Engineer: The target is a protein adenylyltransferase, or possibly one domain of it: MRREAALKILREHKKDLEGRYGITKLGMFGSVARDEAVDSSDVDVVVEMAPDMLARASLKDELETLLNTKVDIVRYWRRMNQYLKRRIDNEALYV

The starting design is a 64-residue minibinder: QRKKTKKEKIITLLKEFIKNFREDYIPQLDDKKDRKELAKEAAKIVPPQIKELKKRVLRILNEN

Where do they meet?

Analyst: All structures and binding effects here are computed predictions, not measurements. Two binder helices gather around target M53 and L54. The first brings F17, N20, F21 and Y25 against target M53, while its E23 and D24 form salt bridges with target R56. The second contributes Q49 and the binder's own R56, both hydrogen bonding to the target backbone. Each round is compared with the parent, the best design so far.

Engineer: What does the replacement E37W do?

Analyst: It is predicted to be harmless, with no real gain. Binder E37, on the second helix, has no stable partner, whereas tryptophan lies against target W77 and R79. The added contact brings no evident benefit, and the parent stays.

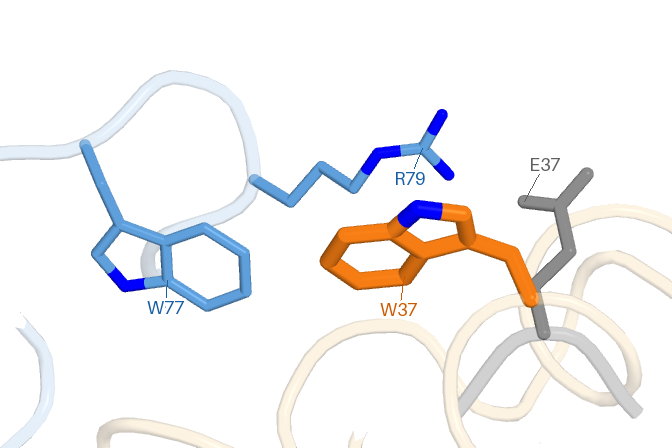
E37W beside target W77 and R79, with the old side chain gray, the new one orange and target residues blue. These views use one predicted model apiece and draw its polar contacts as dashes; the description keeps to bonds found in a majority of the models.

Engineer: How about F17L+F21S+Y25R+E41H?

Analyst: That variant underperforms in silico and is dropped. In the parent, binder F17, F21 and Y25 surround target M53, while binder E41 makes no lasting contact. The variant cannot be placed reliably. Stripping aromatic rings from around a hydrophobic methionine is a plausible cause, but no single replacement can be blamed.

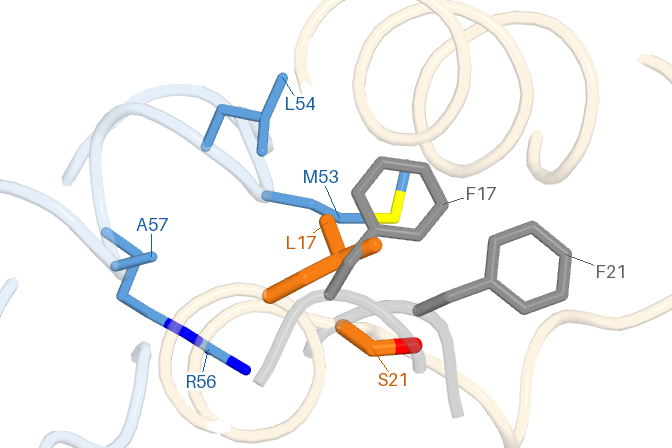
F17L and F21S overlaid on the parent's pose, with target M53, L54, R56 and A57.

Engineer: And N20T+D24S+E37R+E52K?

Analyst: By the model, it is less likely to bind, so the parent stands. Binder N20 normally hydrogen bonds to target R56 and the M53 backbone, and binder D24 pairs with target R56 and R75. The new arrangement is uncertain. Removing acids and adding positive charge may suit this arginine-rich surface poorly, though the effects cannot be separated.

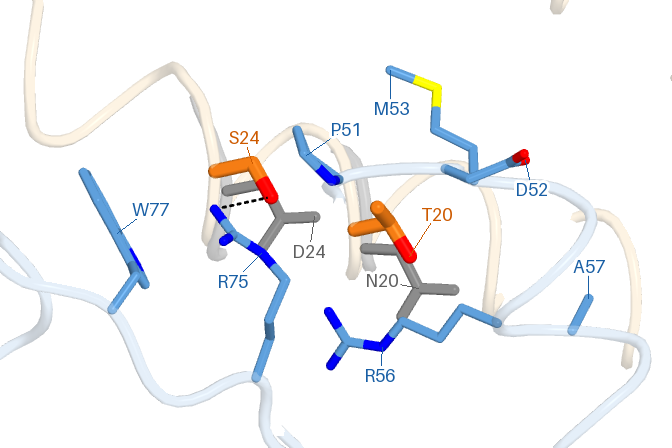
N20T and D24S among target residues including P51, M53, R56 and R75.

Engineer: What happens with E16D+F17K+N20Y+R56L?

Analyst: The set is predicted to be harmful and is not kept. In the parent, E16 rests against target A57 and K60, F17 covers target M53 and L54, and binder N20 and R56 bond to the target backbone. No dependable binding geometry emerges afterward. Lost hydrophobic cover and lost hydrogen bonds could both contribute.

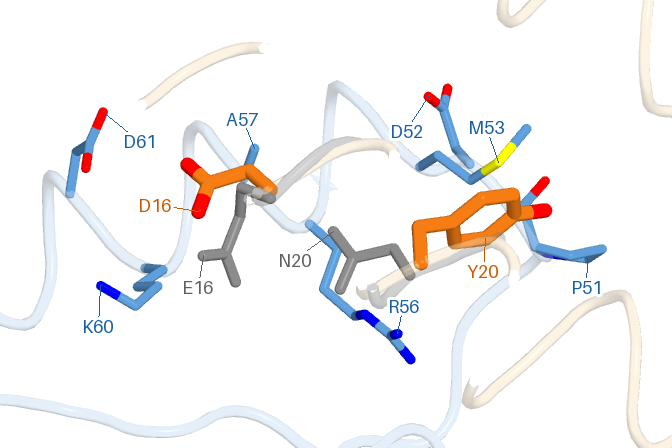
N20Y and E16D superimposed on the parent's pose, near target M53, R56, A57 and K60.

Engineer: What about Q49R alone?

Analyst: It is expected to be a weaker binder and is set aside. Binder Q49 lies along target D52 and M53, hydrogen bonding to the backbone of target P51 and M53. With arginine, the binder's placement is unclear. Glutamine's amide both donates and accepts hydrogen bonds, a role the longer, charged arginine probably cannot fill.

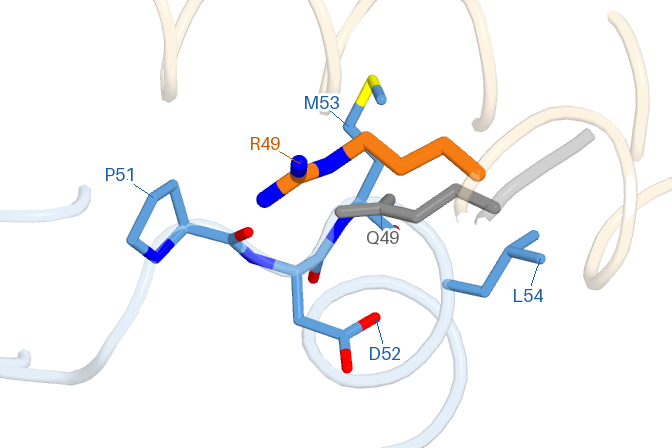
Q49R laid onto the parent's pose, with target P51, D52, M53 and L54.

Engineer: How does F21Y fare?

Analyst: It outperforms the parent in silico and takes its place. Either ring at this first-helix position contacts target M53. Elsewhere, binder N20 gains a backbone hydrogen bond with target R56, binder K19 no longer sits near that arginine's like charge, and binder D24 loses some packing against target R75. The hydroxyl has no evident target partner, so the benefit may come from a small shift in seating.

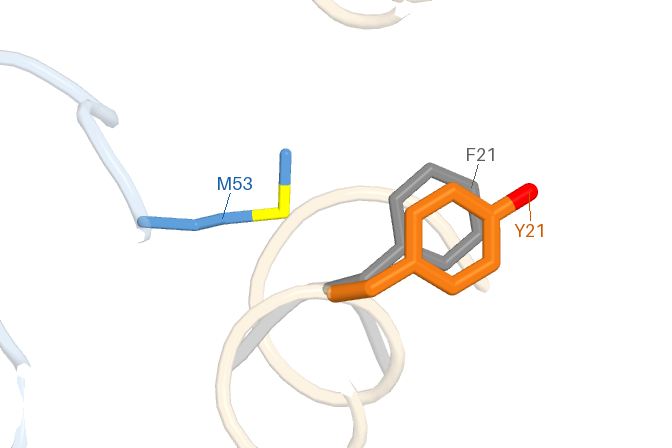
F21Y next to target M53.

Engineer: With Y21 in place, what does Q49H do?

Analyst: The modelled interface deteriorates sharply, and Q49 stays. The glutamine contacts target D52 and bonds to the target M53 backbone, while the histidine variant has no trustworthy placement. Since arginine also does poorly, I infer that the amide's reach and geometry matter, beyond simple polarity.

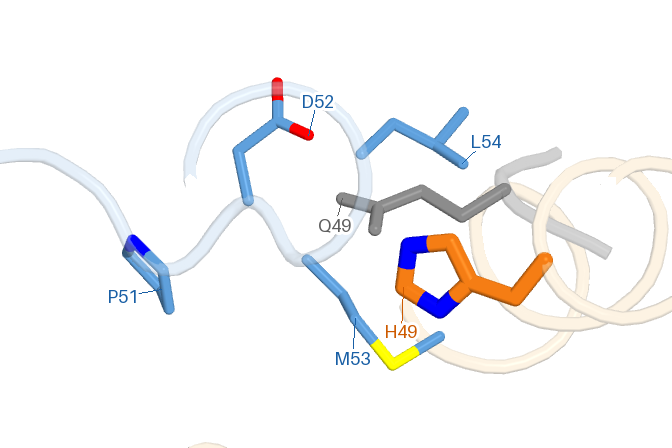
Q49H with target P51, D52, M53 and L54.

Engineer: And N20L?

Analyst: It is predicted to be very harmful and is discarded. Binder N20 sits against target M53 and R56 and hydrogen bonds to both. Leucine is similar in size, but its side chain cannot form such bonds, which may be why the model finds no convincing complex.

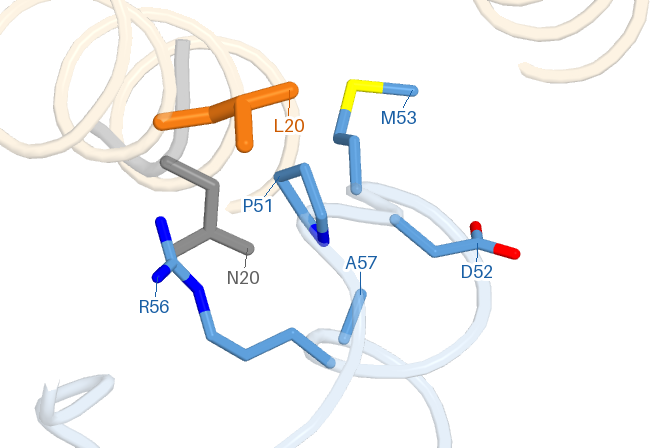
N20L near target P51, D52, M53, R56 and A57.

Engineer: What comes of L38F?

Analyst: This one underperforms in silico, so leucine remains. On the second helix, binder L38 nestles against target W77. Phenylalanine gives that up and only grazes target R79, while binder K19 again approaches the positive target R56. The larger ring seems to fit this spot less well.

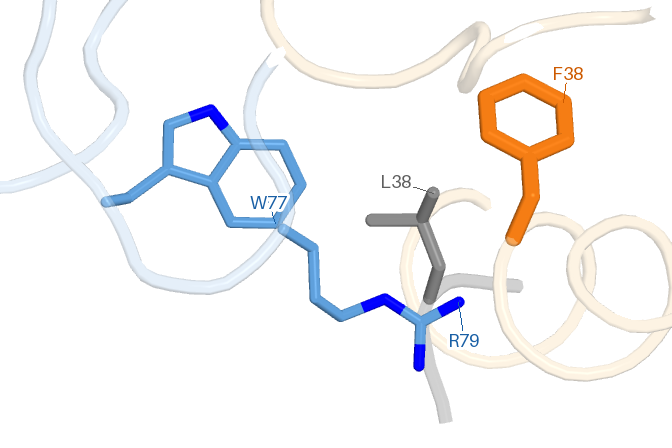
L38F beside target W77 and R79.

Engineer: What about N20D?

Analyst: The model makes it far less likely to bind, and N20 is retained. Its contacts cannot be assigned with confidence. Aspartate keeps asparagine's shape and might attract target R56, but it lacks the donor for a hydrogen bond to the target M53 backbone. Together with N20L, this suggests the position needs the neutral amide.

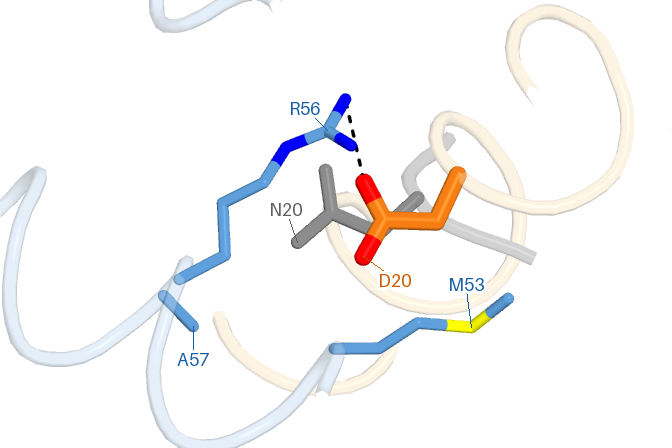
N20D with target M53, R56 and A57.

Engineer: How does Q28P turn out?

Analyst: The modelled interface improves greatly, making this the new parent. In the loop between the binder's helices, Q28 contacts target M80, whereas proline meets target N81. Binder P27 now reaches target W77, and binder Q49 trades packing against target D52 for hydrogen bonds to that residue and the target L54 backbone. Proline restricts the backbone, so it may hold the loop in a shape that seats the whole binder better.

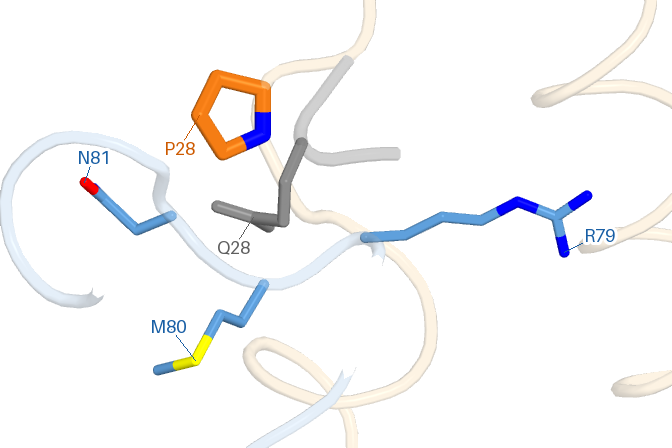
Q28P alongside target R79, M80 and N81.

Engineer: And L13K?

Analyst: A much weaker binder is expected, so the parent is unchanged. Binder L13, on the first helix, only brushes target L54 and A57, and the lysine variant cannot be positioned reliably. Such light contacts do not explain so large a loss. Perhaps a charge is unwelcome at this nonpolar edge, or leucine supports the binder's own fold.

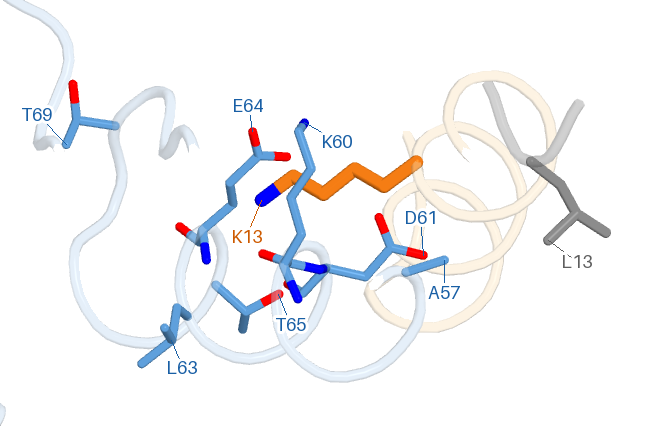
L13K overlaid on the parent's pose, with target residues including A57, K60, D61 and E64.

Engineer: What does L29P+D34E+E41K+E52K do?

Analyst: The combination is predicted to be harmful and is left behind. Binder position 34 switches its salt bridge from target R79 to R78, and position 41 loses a faint contact with target P51. Binder P29 and K52 preserve the contacts with target R79 and L54, respectively. However, binder P27, P28 and R56 lose their packing against target W77, N81 and L54. A disturbed loop is possible, but no replacement is isolated.

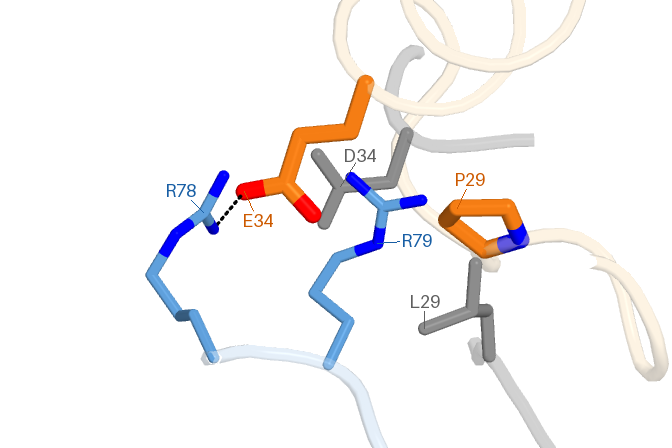
D34E and L29P near target R78 and R79.

Engineer: What about D34Q by itself?

Analyst: It performs about the same in silico, and the parent holds. Binder D34, on the second helix, both touches target R79 and forms a salt bridge with it. Glutamine keeps the touch without the charge pairing, so that bridge appears dispensable.

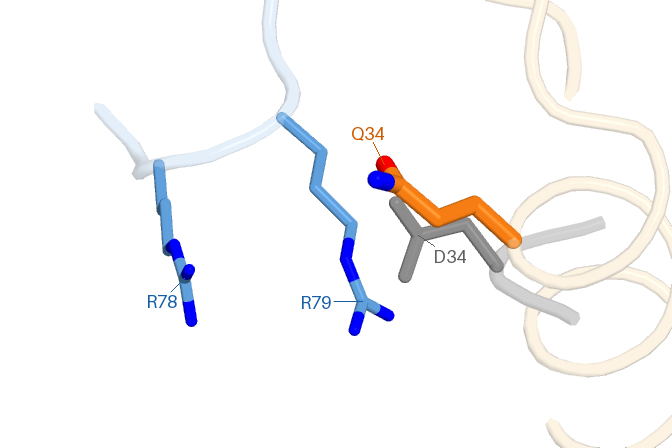
D34Q with target R78 and R79.

Engineer: How does L13F do?

Analyst: Binding is less likely, by the model, so L13 stays. Phenylalanine presses more fully against target L54 and A57, but binder P27 loses target W77. Extra bulk here may tilt the binder away elsewhere. Considering L13K too, a moderately sized nonpolar side chain seems to suit this position.

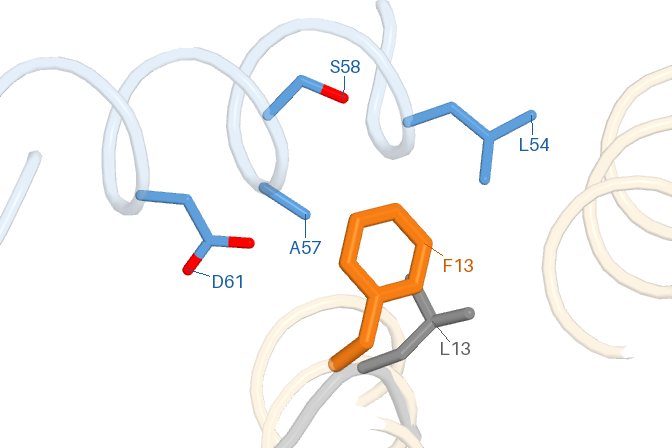
L13F beside target L54, A57, S58 and D61.

Engineer: And E16D+Y25F+D30S+D34Q?

Analyst: Together they are predicted to be helpful, and all enter the parent. Binder D16 gives up target A57 and gains a salt bridge with target K60, despite sitting near the negative target D61. Binder F25 keeps contact with target M53, binder Q34 keeps target R79 without the bridge, and loop position 30 has no steady partner either way. Binder K19 loses a hydrogen bond to the target I73 backbone, and binder L29 leaves target R79. D34Q was neutral alone, and the new bridge may help, but the credit cannot be assigned.

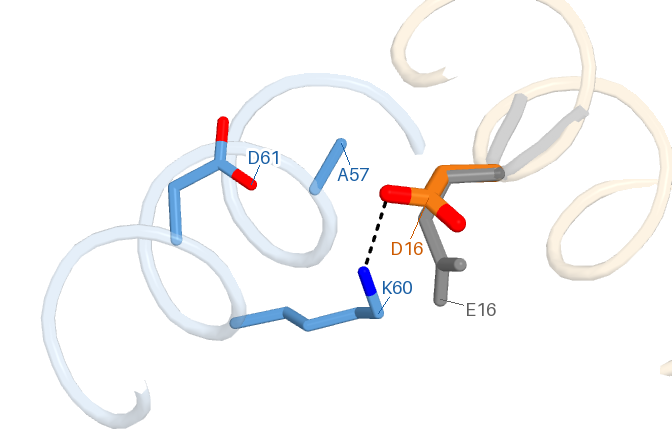
E16D near target A57, K60 and D61.

Engineer: What happens with F25G?

Analyst: It underperforms badly in silico and is not adopted. Binder F25 lies against target M53, which glycine hardly reaches. Binder P28 also loses target N81, and binder Q49 loses its hydrogen bonds to target D52 and L54. New contacts from binder D24 to target R75 and binder Q49 to target P51 do not compensate. The ring probably braces the interface, and glycine may also loosen the first helix.

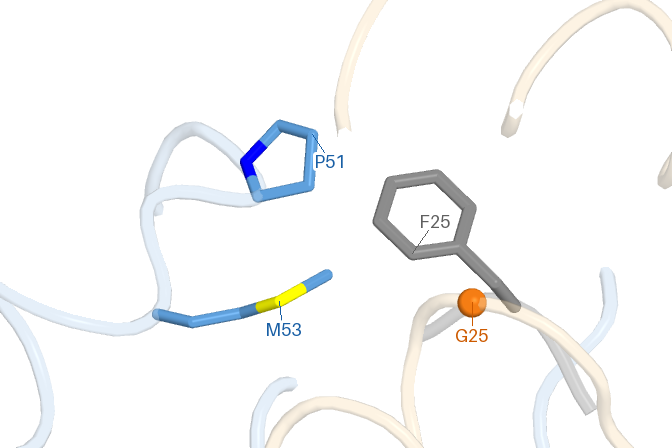
F25G with target P51 and M53.

Engineer: What about E23R?

Analyst: The predicted effect is neutral, so the parent keeps E23. That first-helix glutamate pairs with target R56, while arginine instead pairs with target D72 and bonds to the target I73 backbone. Binder N20 loses a hydrogen bond to target R56. With both charges available nearby, gains and losses apparently cancel.

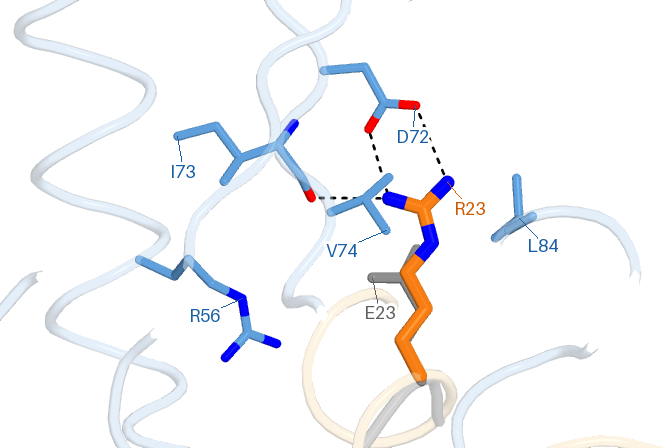
E23R among target R56, D72, I73, V74 and L84.

Engineer: Which design comes out best overall?

Analyst: The one carrying E16D+F21Y+Y25F+Q28P+D30S+D34Q. It far outperforms the start in silico, and its interface is predicted with confidence.

Its sequence is: QRKKTKKEKIITLLKDFIKNYREDFIPPLSDKKQRKELAKEAAKIVPPQIKELKKRVLRILNEN

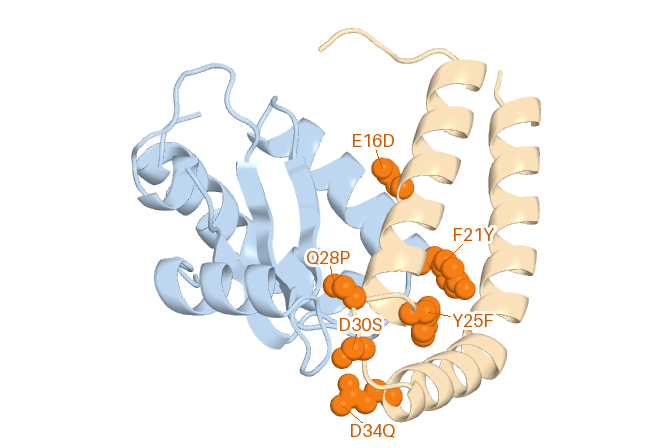
The whole final complex, with the target pale blue, the binder pale orange and side chains that differ from the start as orange spheres.

Engineer: So what does this target want from a binder?

Analyst: The predictions favor aromatic side chains at binder positions 17, 21 and 25 around target M53, with tyrosine preferred to phenylalanine at 21. Beside them, they favor the neutral amides of binder N20 and Q49, which hydrogen bond to the target backbone. Proline at binder 28 suits the loop facing target W77 and N81, and leucine suits binder 13 and 38. Binder D16 and D24 complement positive target residues, though neither is examined alone, and the charges at binder 23 and 34 appear negotiable.

The model disfavors replacing either amide, even with a similarly shaped residue, removing the ring at binder 25, putting lysine at 13, or enlarging 13 or 38 to phenylalanine. More contact at the edges does not by itself improve predicted binding.